# Shaping a nanobody against ArdA

Our target was ArdA, an antirestriction protein from Corynebacterium. The site was a largely helical surface with neighbouring strands and loops, mixing hydrophobic and acidic side chains.

The target sequence: MERHTLDERAPAWDPETEAAWYQWRPRIAPEHQDAAWKLYMDDPDAFLVYLDHYYLDEQPEDIRADLESIFFGSYDTREAWAQEVIEVLGWDAALRQALQAASIPEEAVSWRPEVLLEHAASMGFRFYSRGGRIHVFAE

The starting nanobody: EVQLVESGGGLVQAGGSLRLFCAASGFHSDGSLFAWLRQAPGKRREWVALIINDTFGNYADSVKDRFTISRDNAKNTVSLQMNSLKPEDTAIYFCARFSAFFPFLWGQGTQVTVSS

This is the structural model for those sequences.
Amino acid sequence: MERHTLDERAPAWDPETEAAWYQWRPRIAPEHQDAAWKLYMDDPDAFLVYLDHYYLDEQPEDIRADLESIFFGSYDTREAWAQEVIEVLGWDAALRQALQAASIPEEAVSWRPEVLLEHAASMGFRFYSRGGRIHVFAE
Amino acid sequence: EVQLVESGGGLVQAGGSLRLFCAASGFHSDGSLFAWLRQAPGKRREWVALIINDTFGNYADSVKDRFTISRDNAKNTVSLQMNSLKPEDTAIYFCARFSAFFPFLWGQGTQVTVSS
């Protein structure tokens, strides 16, 4: 009986991602090797972006803590990041409360997420494309 | 440089209360949204409360009616009153500032541990 994973993303074999990990592996400090392997297996694309742009500059004592302190999330698109800021981080809730208090119909107002993207850099966010996704870090 | 510093965390029994404080040093922009976020071990960050200026706070469903966010503009502080604490509230709590004109800021957090 053939058994397939529950998500449609079976273990994807990406030679480019493996090659990048192979090039990084000897450059990672010995004390970070176990943690780095686990971080790579959890999210290889986001972790490789972290290595490429942050690891050597940060000289961290705890690589997992360092990554977690700056990694904001991974998204299918830049617009998905903007929607998370609006919906998950509370901006929409604050707007809807104000509209309700003023008796303004909520359907009269909608977000323009593309405008938030114009401010991403001033908000300290950096966007990196890898593996068909956008990885976002808060510097 | 602007920095956010959290305080007031600690160990508390279930059903107890704690008050967290967030101090902002430096410039304090108009229209900034301040939020309390939390991260439990092995979980993703989530918002729990937010406030703009000194308007009414907004709360995640999981903490509504138990937590109260407030802001003291004279002292440049934001606080979170946490009542009826549950073991599920155990997390590192972070203060964060969102602004379109200034970098996203968050502190290093303050640990809250609720024992059953």

Numbering ran sequentially along each chain, without an antibody scheme. All structures and binding effects here were computed, and only experiments could confirm them.

In the starting model, our first running best, the nanobody's Leu33, Trp47, Leu50 and Phe98 covered ArdA's stretch from Val88 to Trp91. Its Phe104 lay against target Phe125 and Ala138, sharing a backbone hydrogen bond with Met123.

## 1. F102Y, P103E and F104R

With F102Y, P103E and F104R in CDR3, the nanobody was predicted to bind worse. No reliable pose emerged. Arginine may have suited Phe104's hydrophobic surroundings poorly, but three residues changed together. The starting design stayed.

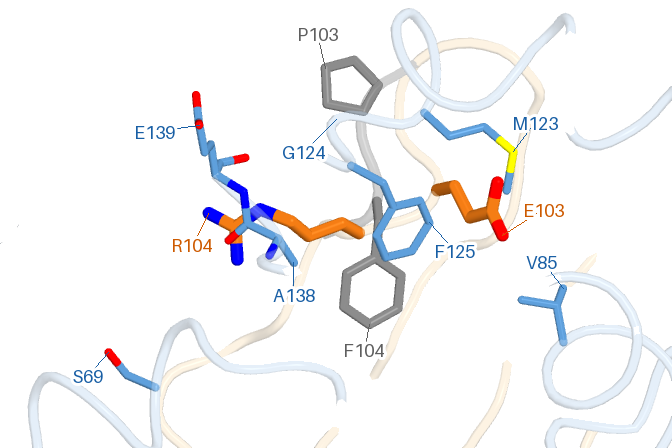
F104R and P103E overlaid on the earlier pose near target Met123, Phe125 and Ala138, with old side chains gray, new ones orange and target residues blue. Here and below, any dashes link polar atoms that lie close in one sampled model; the description keeps to bonds found in a majority of the models.

## 2. F98Y, S99M and A100Q

The expected effect of F98Y, S99M and A100Q on affinity was detrimental. In CDR3, Phe98 had rested on target Leu89 and Trp91, where an added hydroxyl might be unwelcome. This variant could not be placed confidently either, and was dropped.

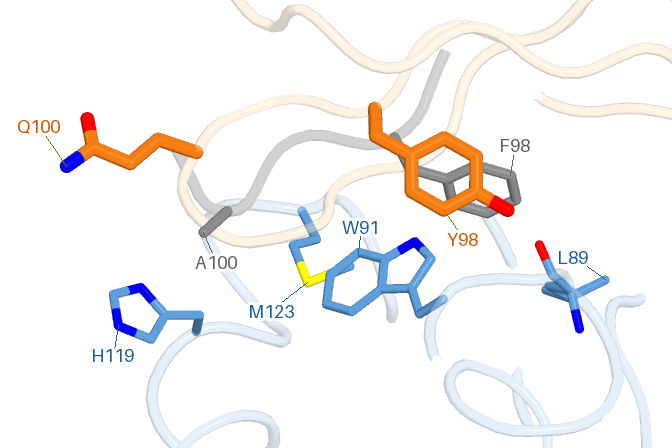
F98Y and A100Q overlaid on the earlier pose, with target Leu89, Trp91 and His119.

## 3. N58I

Relative to the running best, N58I made the modelled interaction stronger. This CDR2 position traded a hydrogen bond to target Gln97 for packing against Ala94 and Gln97, suggesting that this helix face suited a nonpolar partner. Elsewhere, framework Arg45 gained a salt bridge to target Glu84, and both packed against Phe72 and hydrogen-bonded to its backbone. N58I was carried forward.

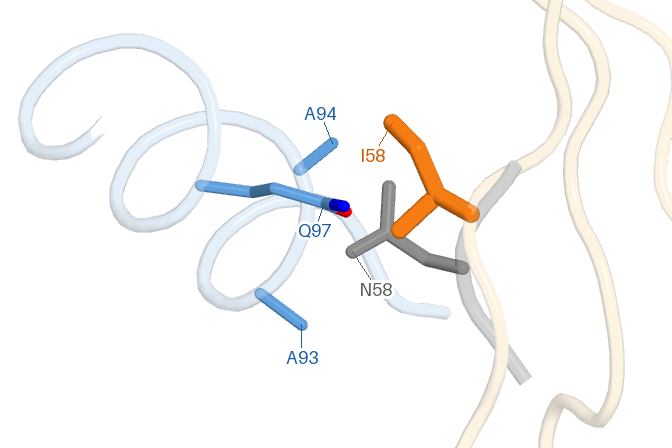
N58I beside target Ala93, Ala94 and Gln97.

## 4. I52V

The I52V variant's predicted affinity probably stayed level with the running best. Ile52 in CDR2 had only grazed target Ala94, and the shorter valine made no lasting contact, so that touch apparently mattered little. Isoleucine stayed.

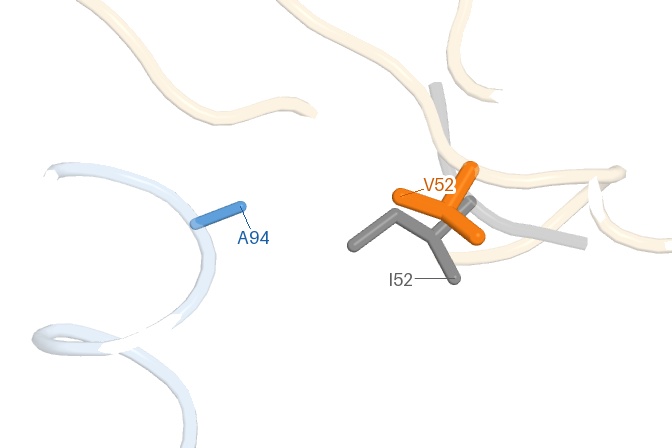
I52V beside target Ala94.

## 5. I52L, A100M and F102L

Given I52L, A100M and F102L, the nanobody was expected to bind worse. Leu52 lost the light touch on target Ala94, while the two CDR3 positions kept their contacts, including the backbone hydrogen bond to target Ser122. The contacts did not explain the decline, and the variant was dropped.

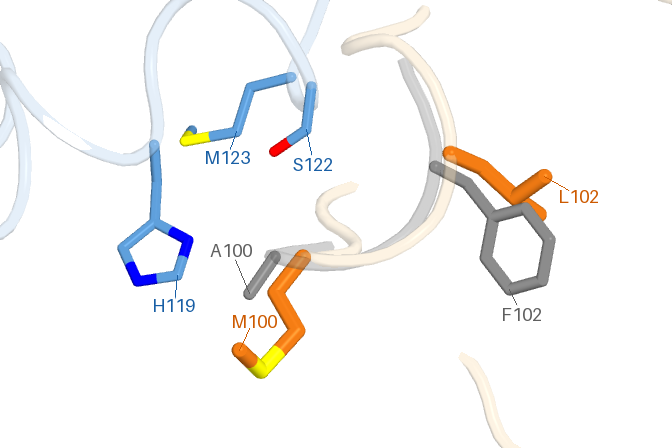
A100M and F102L near target His119, Ser122 and Met123.

## 6. L50R, F98I and F101N

The computed effect of L50R, F98I and F101N on affinity was strongly detrimental. Arg50 in CDR2 added a hydrogen bond to the backbone of target Gly90, but framework Leu37 and Arg45 both came off target Leu89. Perhaps the new bond could not repay that lost packing. None was kept.

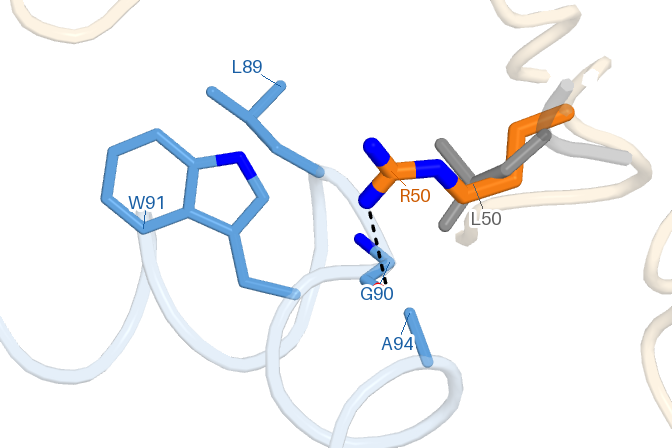
L50R beside target Leu89, Gly90 and Trp91.

## 7. L50I, F98V and P103Y

Compared with the running best, L50I, F98V and P103Y made the predicted interaction far weaker. The nanobody's Leu50 had covered target Gly90, Phe98 had met Leu89 and Trp91, and Pro103 had skimmed Ser122 through Gly124. Without a dependable pose, the cause remained open, and the running best stood.

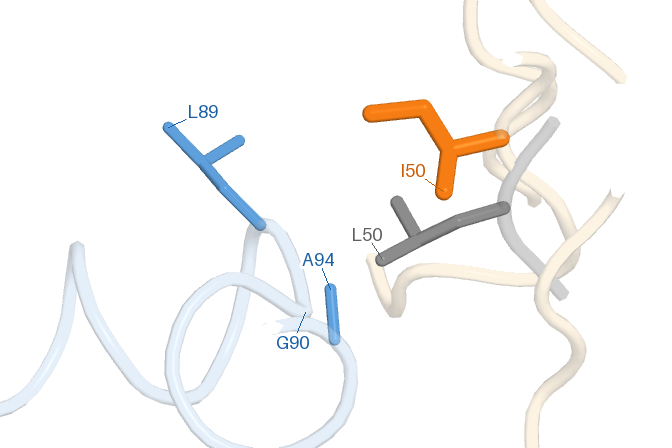
L50I near target Leu89, Gly90 and Ala94.

## 8. F98V, F102A and P103R

With F98V, F102A and P103R, predicted affinity probably rose above the running best. In CDR3, Val98 still reached target Leu89 and Trp91, Ala102 stayed peripheral, and Arg103 replaced proline's glancing contacts with a hydrogen bond to the backbone of target Glu139. A positive charge plausibly suited that acidic chain end. The nanobody's Phe104 also picked up target Leu89.

Notice that F98V had now appeared in opposite outcomes, so its companions mattered. All three mutations were carried forward.

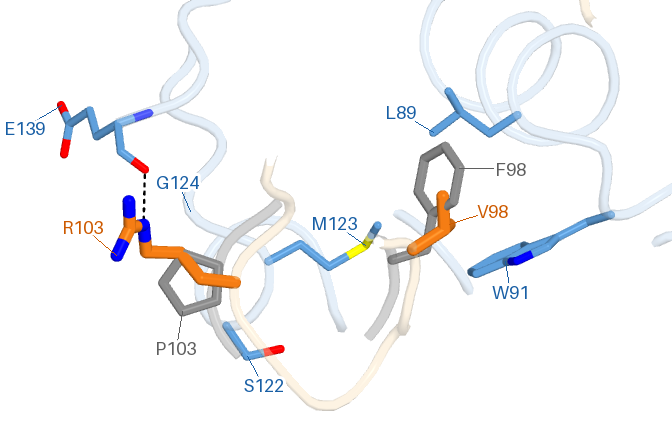
P103R and F98V with target Leu89, Trp91 and Glu139.

## 9. I58G, F101N and F104Y

Once I58G, F101N and F104Y were made, the nanobody was predicted to bind far worse. No trustworthy pose resulted. Glycine removed the side chain covering target Ala94 and Gln97, and tyrosine may have brought a hydroxyl among hydrophobic target Phe72, Leu89, Phe125 and Ala138. Variant 8 stayed.

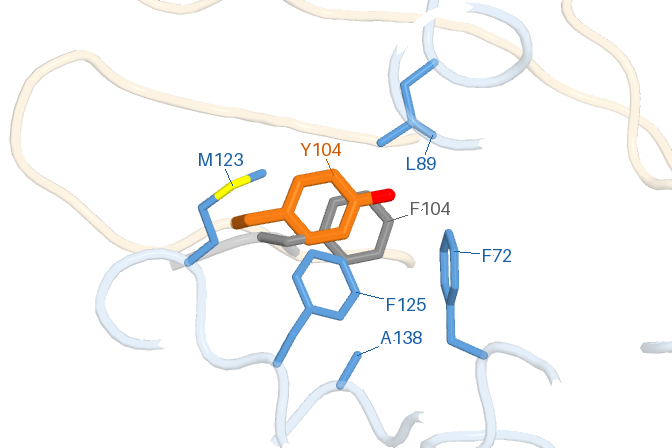
F104Y overlaid on the earlier pose, among target Phe72, Leu89 and Phe125.

## 10. I58L, A100L and F104I

For affinity, I58L, A100L and F104I were computed to be very harmful. Leu58 kept its partners, but Leu100 lost target Trp91, and Ile104 lost target Phe72, Leu89 and Ala138. Isoleucine seemingly could not fill the space of an aromatic ring. The variant was dropped.

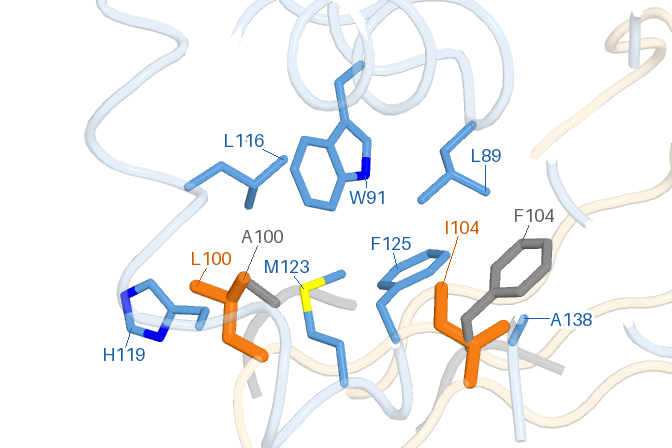
F104I and A100L near target Trp91, His119, Met123 and Phe125.

## 11. L33V, A100G and A102R

Against the running best, L33V, A100G and A102R weakened the modelled interaction. Val33 in CDR1 lost already faint contacts, and Arg102 remained marginal. Gly100 gave up packing on target Trp91 and His119 along with backbone hydrogen bonds, perhaps because glycine loosened the loop. None was kept.

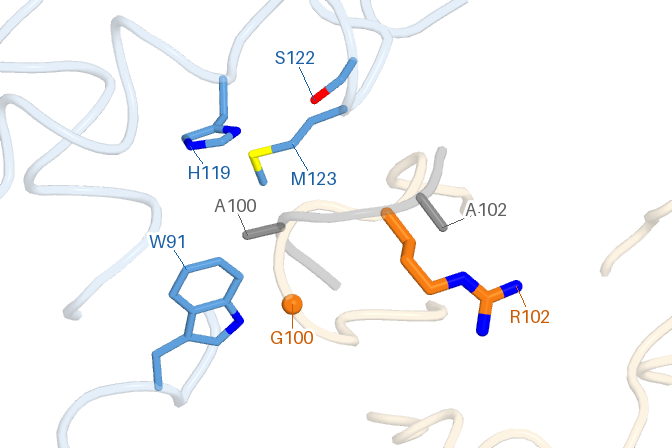
A100G and A102R near target Trp91, His119 and Ser122.

## 12. I52S, I58F and F104W

The predicted affinity of the I52S, I58F and F104W variant probably sank far below the running best. Trp104 reached target Val85, but the nanobody shifted, and its Arg45 lost the bonds to target Phe72 and Glu84. Phe58 also lost target Gln97. The larger rings may have displaced the binder. Variant 8 stood.

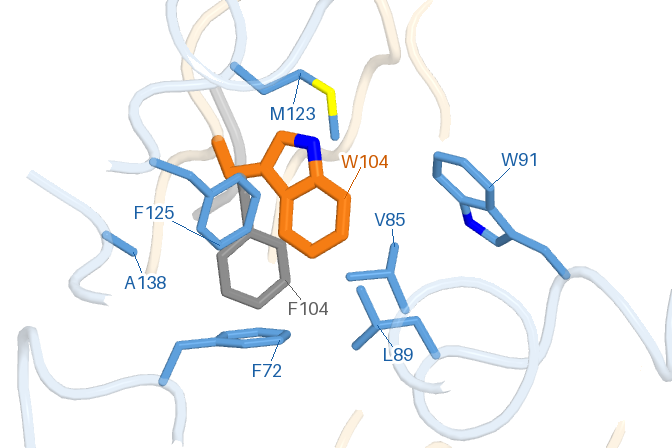
F104W among target Phe72, Val85, Leu89 and Phe125.

## 13. L33K, A100T and F104H

With L33K, A100T and F104H, the nanobody was expected to bind much worse. All three put more polar groups where nonpolar ones had faced hydrophobic target residues such as Leu89 and Trp91. That was a plausible cause, though no pose was firm enough to check it. The variant was dropped.

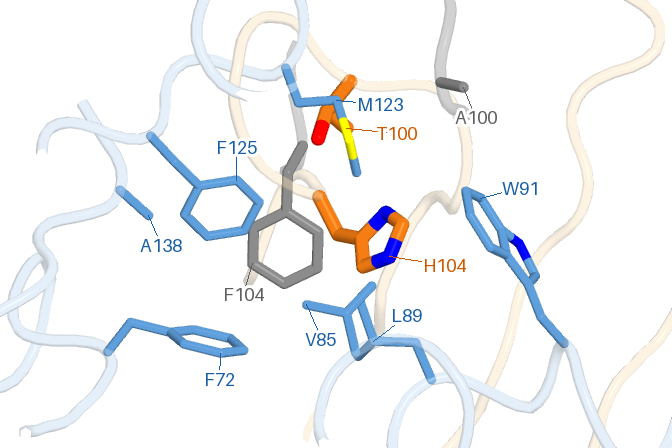
F104H and A100T overlaid on the earlier pose, with target Leu89, Trp91 and Phe125.

## 14. F56A, S99V and R103S

The predicted effect of F56A, S99V and R103S on affinity was severely detrimental. Phe56 in CDR2 had leaned on target Gln97, and Arg103 had bonded to target Glu139. The shorter replacements may have reached neither, but the pose was uncertain. None was carried forward.

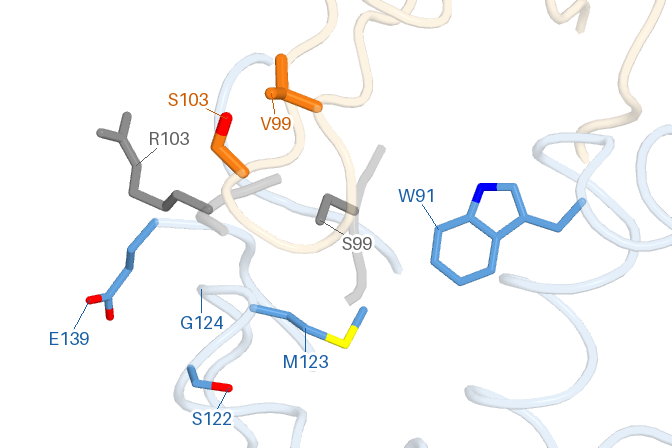
R103S and S99V near target Trp91, Met123 and Glu139.

## 15. I52P, F56Y and S99A

Relative to the running best, I52P, F56Y and S99A made the computed interaction weaker. Tyr56 held on to target Gln97, while Pro52 lost target Ala94 and Ala99 made no steady contact. Neighbouring Ala100 lost its packing on target His119 and its bond to Ser122, suggesting that CDR3 had resettled. Variant 8 stayed.

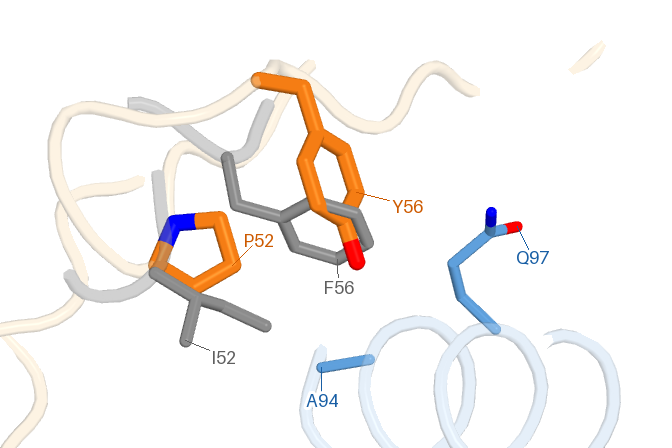
F56Y and I52P beside target Ala94 and Gln97.

## 16. S99N, A100W and F101H

With S99N, A100W and F101H, modelled affinity probably climbed above the running best. Trp100 kept alanine's packing on target Trp91 and His119 and extended it to Val115 and Leu116. Asn99 and His101 only brushed the target, so the broad indole ring was the likeliest contributor, although no variant isolated it. All three were kept.

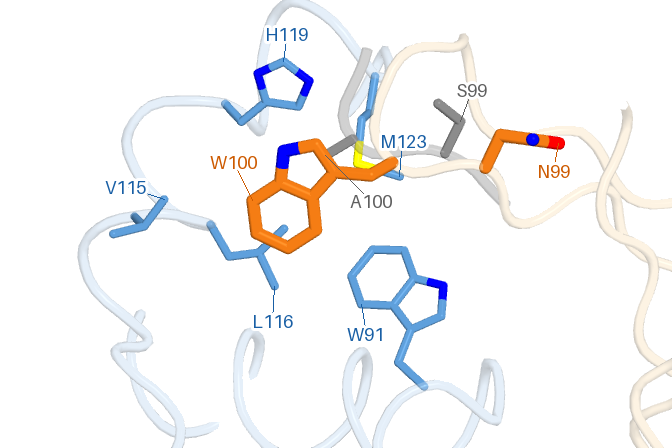
A100W and S99N with target Trp91, Val115, Leu116 and His119.

## What ArdA asked of a binder

Variant 16 was the overall best, carrying N58I, F98V, S99N, A100W, F101H, F102A and P103R. It was predicted to bind far better than the start, with moderate confidence in its interface.

Its sequence: EVQLVESGGGLVQAGGSLRLFCAASGFHSDGSLFAWLRQAPGKRREWVALIINDTFGIYADSVKDRFTISRDNAKNTVSLQMNSLKPEDTAIYFCARVNWHARFLWGQGTQVTVSS

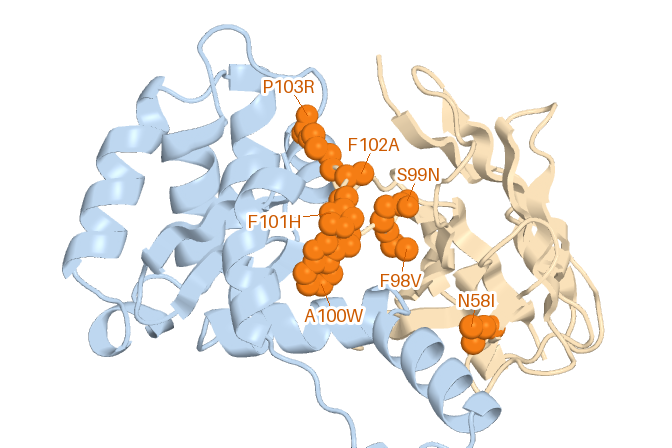
The final complex, with ArdA pale blue, the nanobody pale orange and side chains that differ from the start as orange spheres.

So what did the predictions favor? They favored hydrophobic CDR3 side chains: Phe104 against target Phe72, Leu89, Phe125 and Ala138, Trp100 across target Trp91 and the helix bearing His119, and Val98 on target Leu89. In CDR2 they favored aliphatic Ile58, the only gain traced to a single mutation, with Phe56 sharing target Gln97.

Arginines supplied polar links, with Arg44 and Arg45 pairing with target Glu84, and Arg103 reaching the backbone of target Glu139. Framework Leu37, Trp47 and Trp106 added further packing.

The predictions disfavored every variant that replaced the nanobody's Phe104, Leu50 or Leu33, although those mutations always had company. Nor was extra bulk at position 100 enough, since variants with glutamine, methionine, leucine or threonine there all fell behind. They also warned against buying a new contact at the cost of established packing and salt bridges.